# Redesigning a minibinder against an Activator of Hsp90 ATPase homologue

The target is an Activator of Hsp90 ATPase homologue 1/2-like C-terminal domain-containing protein from Paracoccaceae.

Target sequence: MSTDLDLILTRQVKASPATAYRCRTEPELLMQFFAPKPGRTTEARVDLRPGGAFYTKMEFEQFGEIETEGCYLIVEPAKRLVFTDCLTAEFRPSTKPFFTADLSFTETDQGCEYRVIARHGSEDSVKRHLEMGFHEGWGTVAGQLAALAESLDAA

Starting binder sequence: GLSAAELTAILFAIAAFRFRLEKLAKGGGSEEEVEKLRKRFEEMVKEFRKLLKEERRERRERQ

All structures and binding effects described here come from computation rather than experiment.

## Mutant 1: A4S + V45L

In the binder's first helix, A4 grazes target E67; in its second, V45 rests on target F63. Modeling suggests that, upon A4S + V45L, the binder loses affinity. Both new residues keep the same partners, so the contacts do not explain the loss. The starting sequence remains the working design.

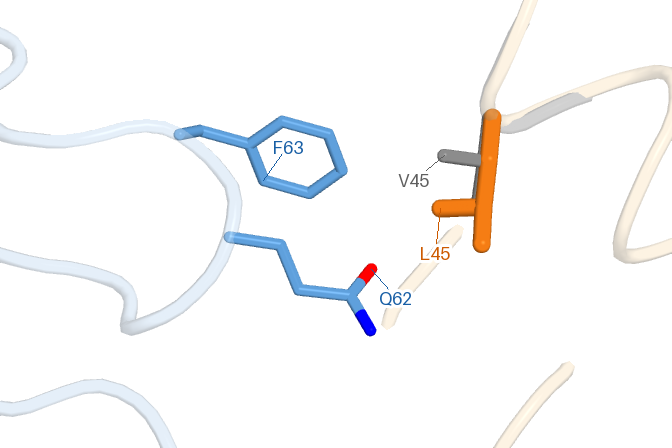
V45L beside target Q62 and F63, with the old side chain gray, the new one orange and target residues blue. These views use one predicted model apiece and draw its polar contacts as dashes; only those that persist from model to model count as bonds in the text.

## Mutant 2: L2D + A13M

Binder loop residue L2 brushes target K96 and M132, while first-helix A13 sits against target G133. With L2D + A13M, predicted binding weakens sharply. D2 only skims K96, M13 adds contact with M132, and the second helix loses contacts with target F63. Methionine may wedge the binder outward, although the new charge could also contribute.

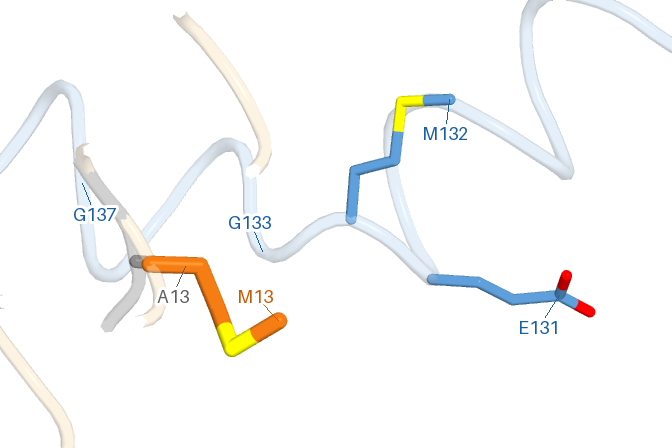
A13M with target E131, M132, G133 and G137.

## Mutant 3: L2M + A13G

The changes again replace binder L2, near target K96 and M132, and binder A13, against target G133. In the model, L2M + A13G behaves much like the working design, which is kept. M2 retains the light contacts, while G13 merely grazes the target. Position 13 seems to tolerate shrinking better than growing.

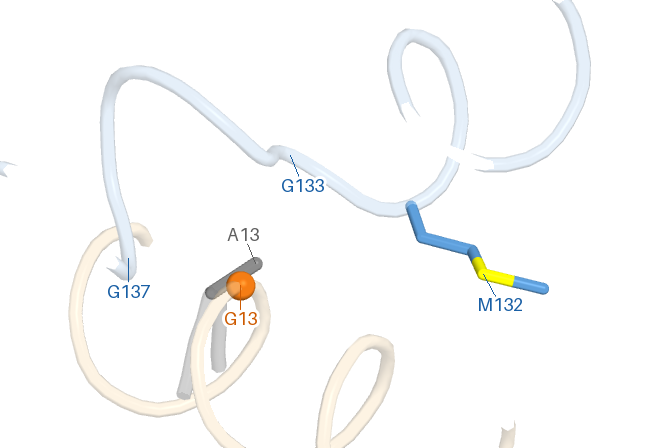
A13G with target M132, G133 and G137.

## Mutant 4: R62W

At the end of the second helix, binder R62 lies near the likewise positive target K96. In predicted binding, R62W is neither a gain nor a loss, and is not adopted. W62 finds no stable partner, and binder G1, A5 and A9 lose contacts, perhaps offsetting any relief from repulsion.

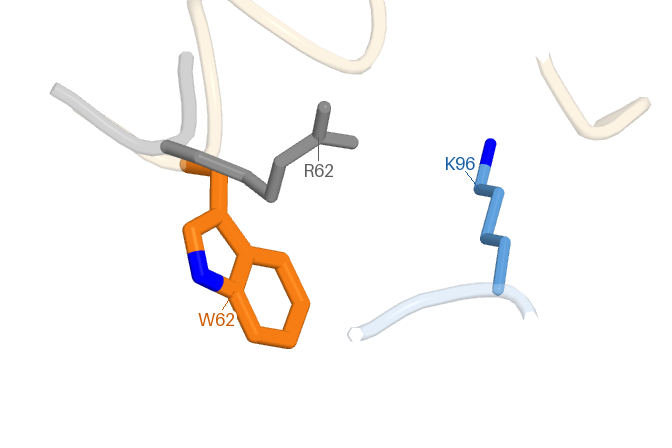
R62W with target K96.

## Mutant 5: E6L + A9E

In the first helix, binder E6 forms a salt bridge with target R128 and touches target F98 and M132; binder A9 also touches M132. Swapping in E6L + A9E is expected to leave a weaker binder. L6 keeps the packing but loses the salt bridge, while E9 reaches target F98 and F99 and hydrogen-bonds to target H129 and W138. Those bonds may not repay the lost bridge and the cost of placing a charge among aromatic rings.

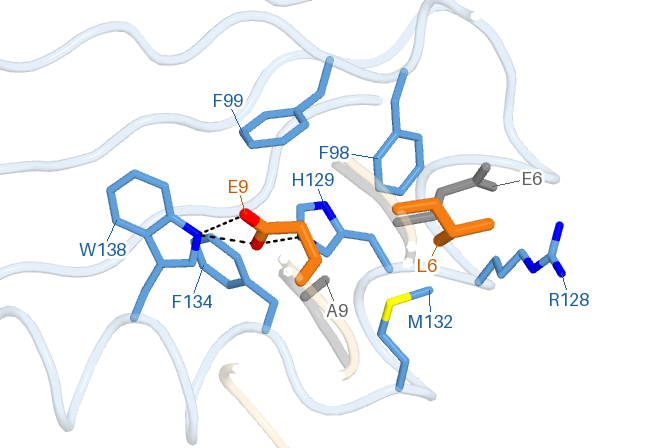
E6L + A9E with target F98, F99, R128, H129, M132 and W138.

## Mutant 6: L11F

First-helix L11 lies against target F60, F63 and I66. Modeling suggests that, upon L11F, the binder retains its affinity. F11 leaves F63 and reaches target A35, M58 and E59, apparently trading one largely hydrophobic fit for another. The working design keeps leucine.

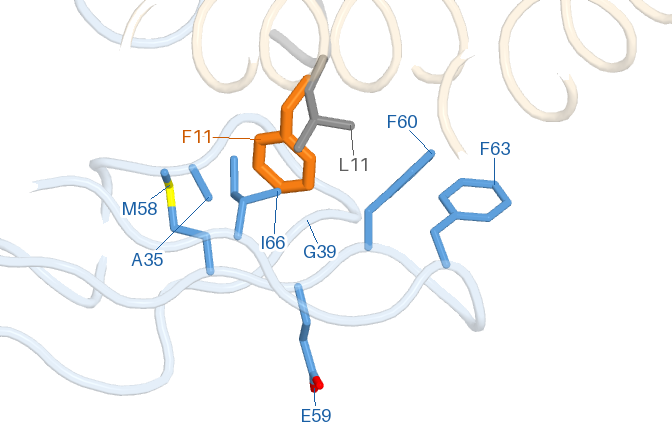
L11F with target A35, M58, E59, F60, F63 and I66.

## Mutant 7: F12M + R56N

Binder F12 sits among target F34, P36, M58, G137 and V141, while second-helix R56 hydrogen-bonds to the backbone of target F63 and E65. With F12M + R56N, computed binding weakens greatly. No reliable bound structure emerges, so the new contacts are unknown. Losing the ring, the backbone bonds or both could be responsible.

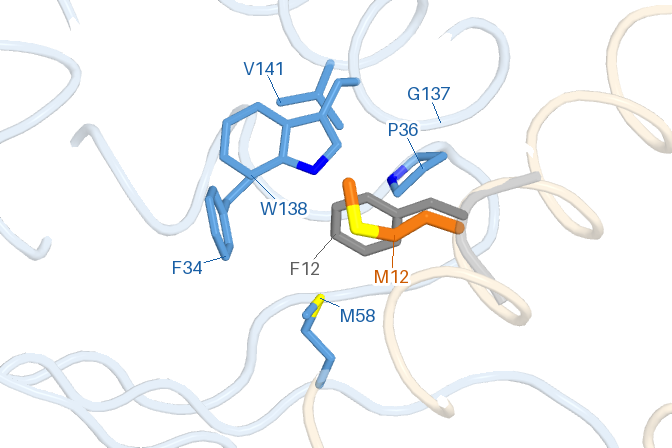
F12M with target F34, P36, M58, G137, W138 and V141.

## Mutant 8: I10R + F48I

First-helix I10 touches target M132, and second-helix F48 covers target F63 and I66. I10R + F48I behaves in the model as an equivalent binder and is set aside. R10 still meets M132, probably through its aliphatic stem. I48 keeps only F63, but binder L7 picks up I66, which may compensate.

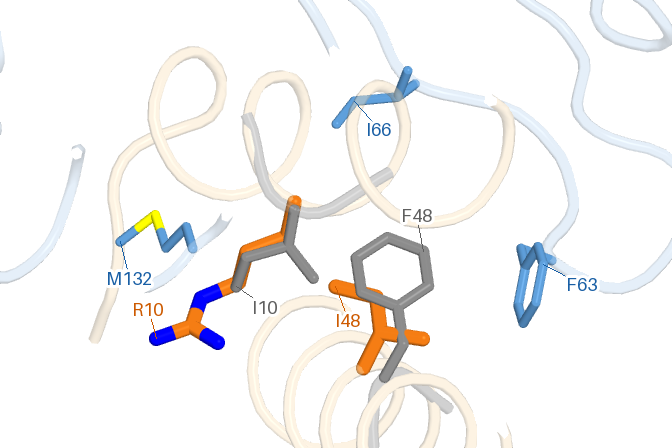
I10R + F48I with target F63, I66 and M132.

## Mutant 9: E6R + L11Q

Binder E6 pairs with target R128, and binder L11 occupies the patch formed by target F60, F63 and I66. In predicted binding, E6R + L11Q is a large step backward. The binder cannot be placed with confidence. Plausibly, arginine repels R128 and polar glutamine suits the hydrophobic patch poorly, but their effects cannot be separated.

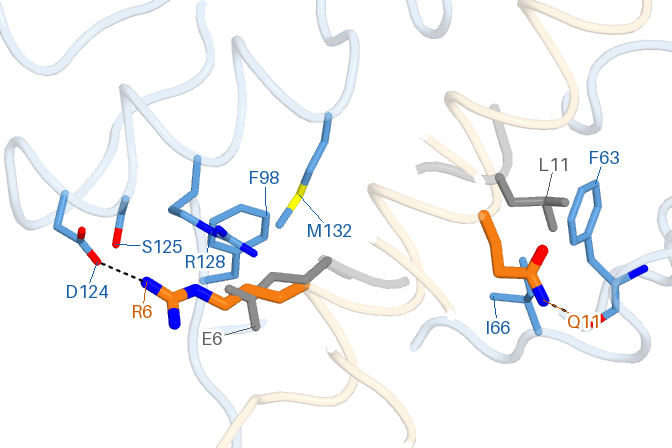
E6R + L11Q with target F63, I66, F98, R128 and M132.

## Mutant 10: F12W + L52Y

Binder F12 fills the pocket around target P36 and V141, while second-helix L52 touches target F63 and I66. Swapping in F12W + L52Y is predicted to leave an equally good binder. W12 exchanges target M58 for W138, and Y52 replaces packing with a hydrogen bond to the target E65 backbone. The pocket appears to accept another aromatic ring, though neither change is kept.

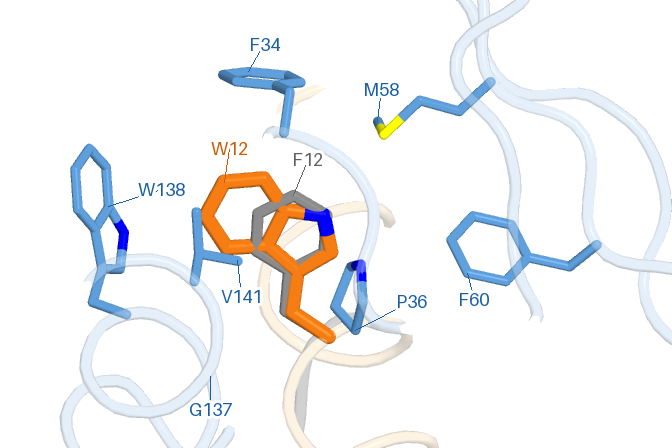
F12W with target F34, P36, M58, G137, W138 and V141.

## Mutant 11: A5H + A9M

Early in the first helix, binder A5 meets target D85 and F98; a turn later, A9 meets target M132. Modeling suggests that, upon A5H + A9M, affinity falls steeply. H5 leaves F98 for target T68 and E69, while M9 reaches target F99, H129 and W138. Together, these larger side chains may crowd a closely fitting helix face.

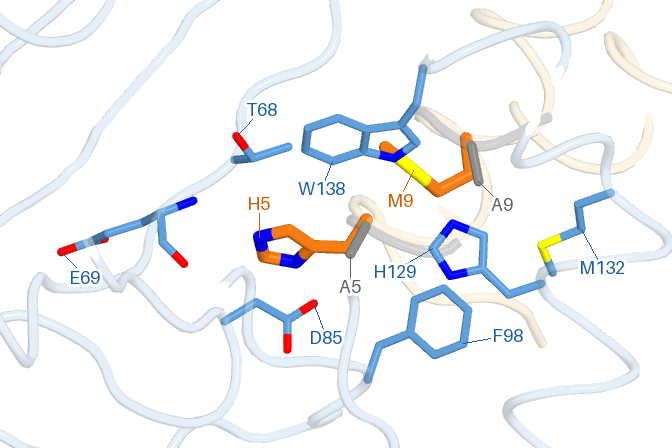
A5H + A9M with target T68, E69, D85, F98, H129 and W138.

## Mutant 12: A5S

Here binder A5, against target D85 and F98, changes alone. With A5S, predicted binding improves. S5 hydrogen-bonds to D85 while touching target F98 and F99. Its hydroxyl likely gives the carboxylate a partner with little added bulk. This mutant becomes the working design.

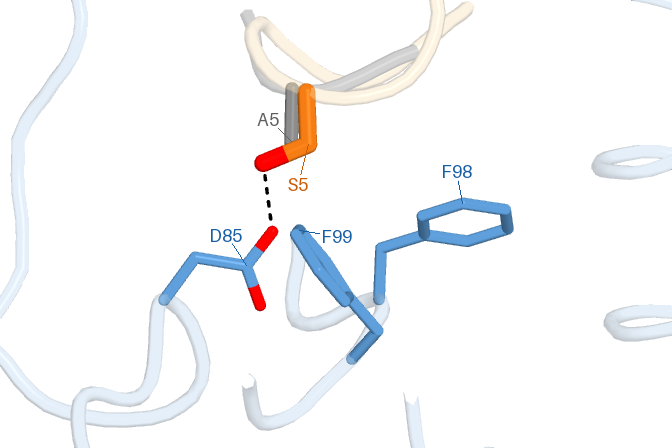
A5S with target D85, F98 and F99.

## Mutant 13: L2R + A9V

In the working design, L2 and A9 both lean on target M132. L2R + A9V behaves in the model as a severely compromised binder. R2 brings positive charge near target R128, V9 adds contact with target H129, and binder S5 loses target F99. Repulsion, crowding by the branched valine or both may explain the result.

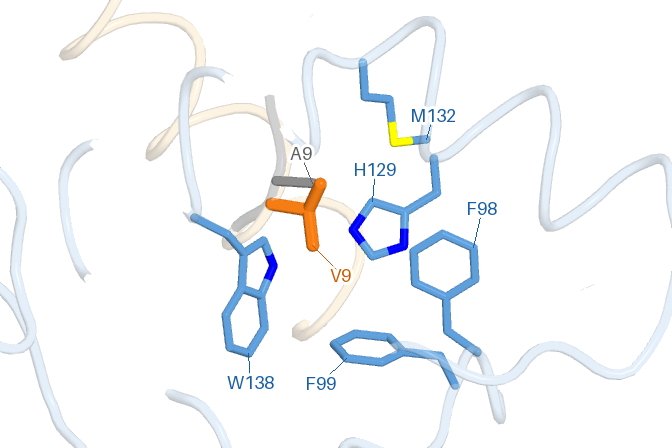
A9V with target F98, F99, H129, M132 and W138.

## Mutant 14: S5N

Binder S5 hydrogen-bonds to target D85 beside target F98 and F99. In computed binding, S5N is a large step backward. N5 still bonds to D85 and adds a bond to the target E69 backbone, but leaves the aromatic rings; binder F12 also loses target W138. A compact fit seems to matter more here than extra hydrogen bonding.

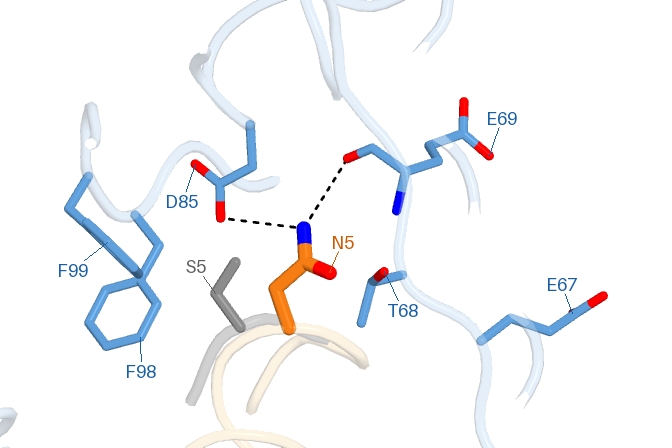
S5N with target E69, D85, F98 and F99.

## Mutant 15: A15M + V45A

First-helix A15 touches target P36, and binder V45 touches target F63. Modeling suggests that, upon A15M + V45A, the binder gains affinity. M15 stretches across target P36, P38 and F60, while A45 retains F63. Broader hydrophobic packing is a likely reason, though the smaller residue at 45 may also help. Both changes join the working design.

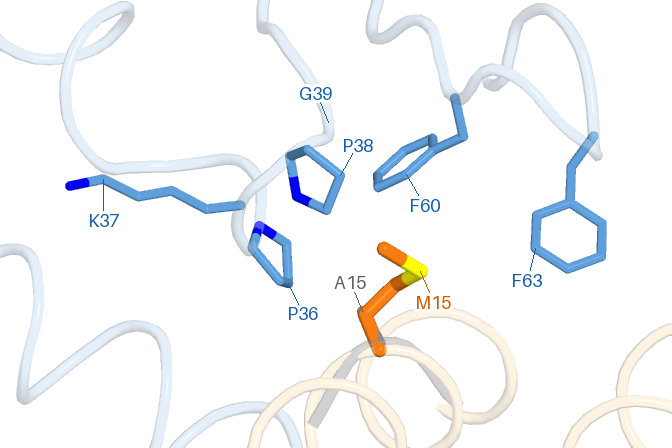
A15M with target P36, P38, F60 and F63.

## Mutant 16: A9N + E55Y

Binder A9 now only brushes target H129 and M132, and second-helix E55 has no lasting target contact. With A9N + E55Y, predicted binding holds steady, and the pair is not adopted. N9 hydrogen-bonds to target H129 and W138, while Y55 stays unengaged. Binder S5 loses target F98 and F99, possibly canceling the benefit.

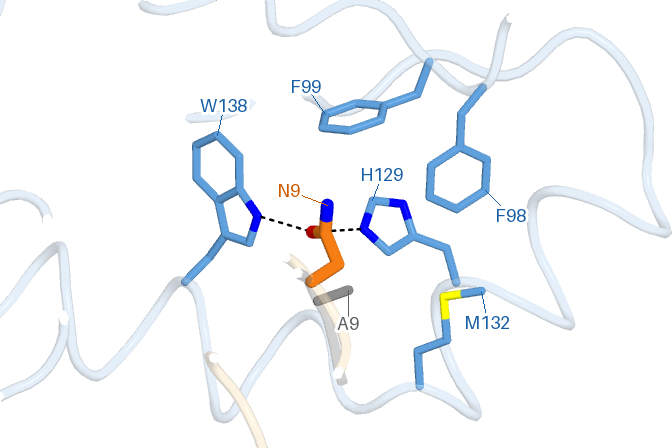
A9N with target F98, F99, H129, M132 and W138.

## Mutant 17: F19Q + E55Y

Neither binder F19, farther along the first helix, nor binder E55 consistently touches the target. F19Q + E55Y behaves in the model as an improved binder. Q19 hydrogen-bonds to target Q144 and the target K37 backbone, and binder A16 gains target T140. Because Y55 remains unengaged, glutamine is the likelier contributor, although it is not tested alone. Both changes are carried forward.

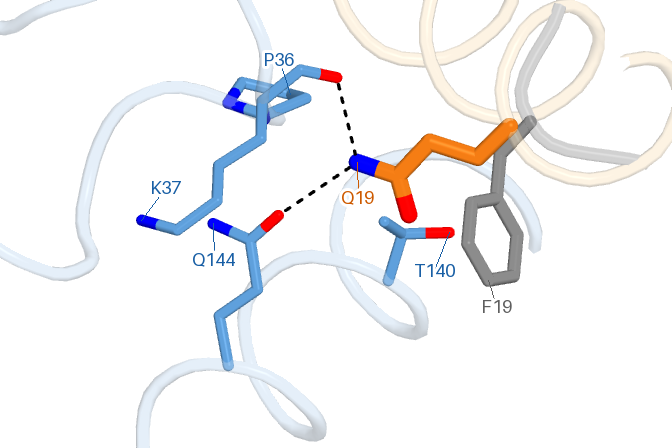
F19Q with target P36, K37, T140 and Q144.

## Mutant 18: A9P + F12L

Binder A9 contacts target M132, while binder F12 nestles among target F34, P36, M58, G137, W138 and V141. In predicted binding, A9P + F12L is a step backward from the working design. P9 adds target H129, but L12 no longer reaches F34 or M58. Leucine may underfill the pocket, and proline may strain the helix.

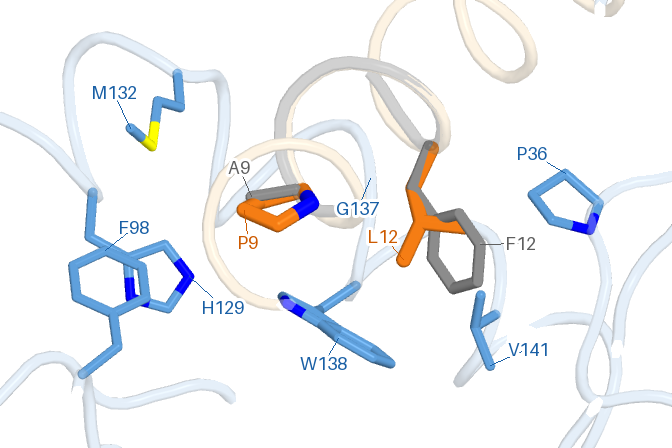
A9P + F12L with target P36, H129, M132, G137, W138 and V141.

## Mutant 19: I10Y + M15V

Binder I10 rests on target M132, and binder M15 spans target P36, P38 and F60. Swapping in I10Y + M15V is expected to leave a weaker binder. Y10 keeps M132, but V15 and binder R18 both lose P38. Valine's shorter reach is a plausible cause, though tyrosine may share the blame.

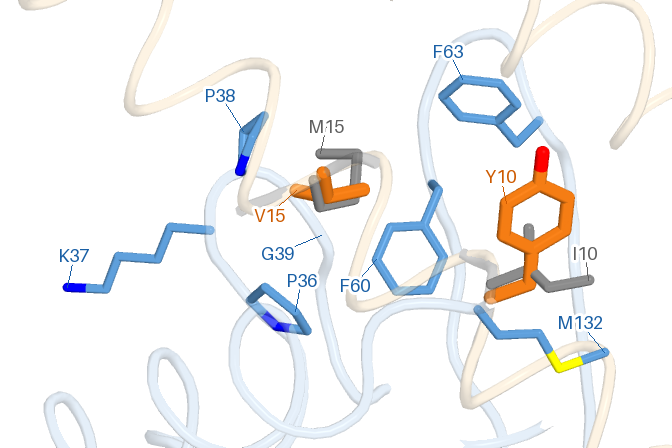
I10Y + M15V with target P36, P38, F60 and M132.

## The resulting design

The best design is mutant 17, which carries A5S + A15M + F19Q + V45A + E55Y and is predicted to bind far better than the starting sequence.

Final binder sequence: GLSASELTAILFAIMAFRQRLEKLAKGGGSEEEVEKLRKRFEEMAKEFRKLLKEYRRERRERQ

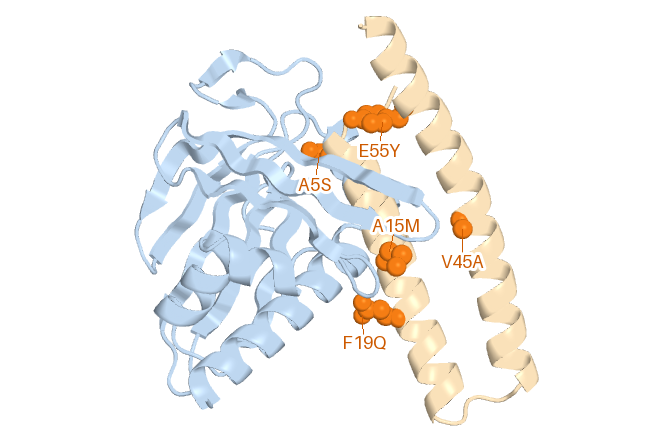
The final complex, with the target pale blue, the binder pale orange and side chains that differ from the start as orange spheres.

## What the predictions favor

The binder's first helix carries most of the interface. The predictions favor an aromatic residue at position 12, in the pocket around target P36 and V141, and a hydrophobic one at 11, against target F60 and I66. A long nonpolar side chain at 15 appears useful for reaching target P38. The second helix covers target F63 through positions 45, 48, 49 and 52, while its R56 bonds to the neighboring target backbone.

Polar binder residues are favored where they meet a matching partner: a small serine at 5 for target D85, glutamate at 6 for target R128, and glutamine at 19 for target K37 and Q144. Only the serine's benefit is isolated by a single change.

The predictions disfavor residues larger than serine at binder position 5. Less certainly, because the changes come in pairs, they disfavor charge at 2, bulk at 13, polarity at 11 and loss of the ring at 12. Alanine remains the safest choice at 9, with asparagine tolerated; on this part of the target, added contacts alone do not improve predicted binding.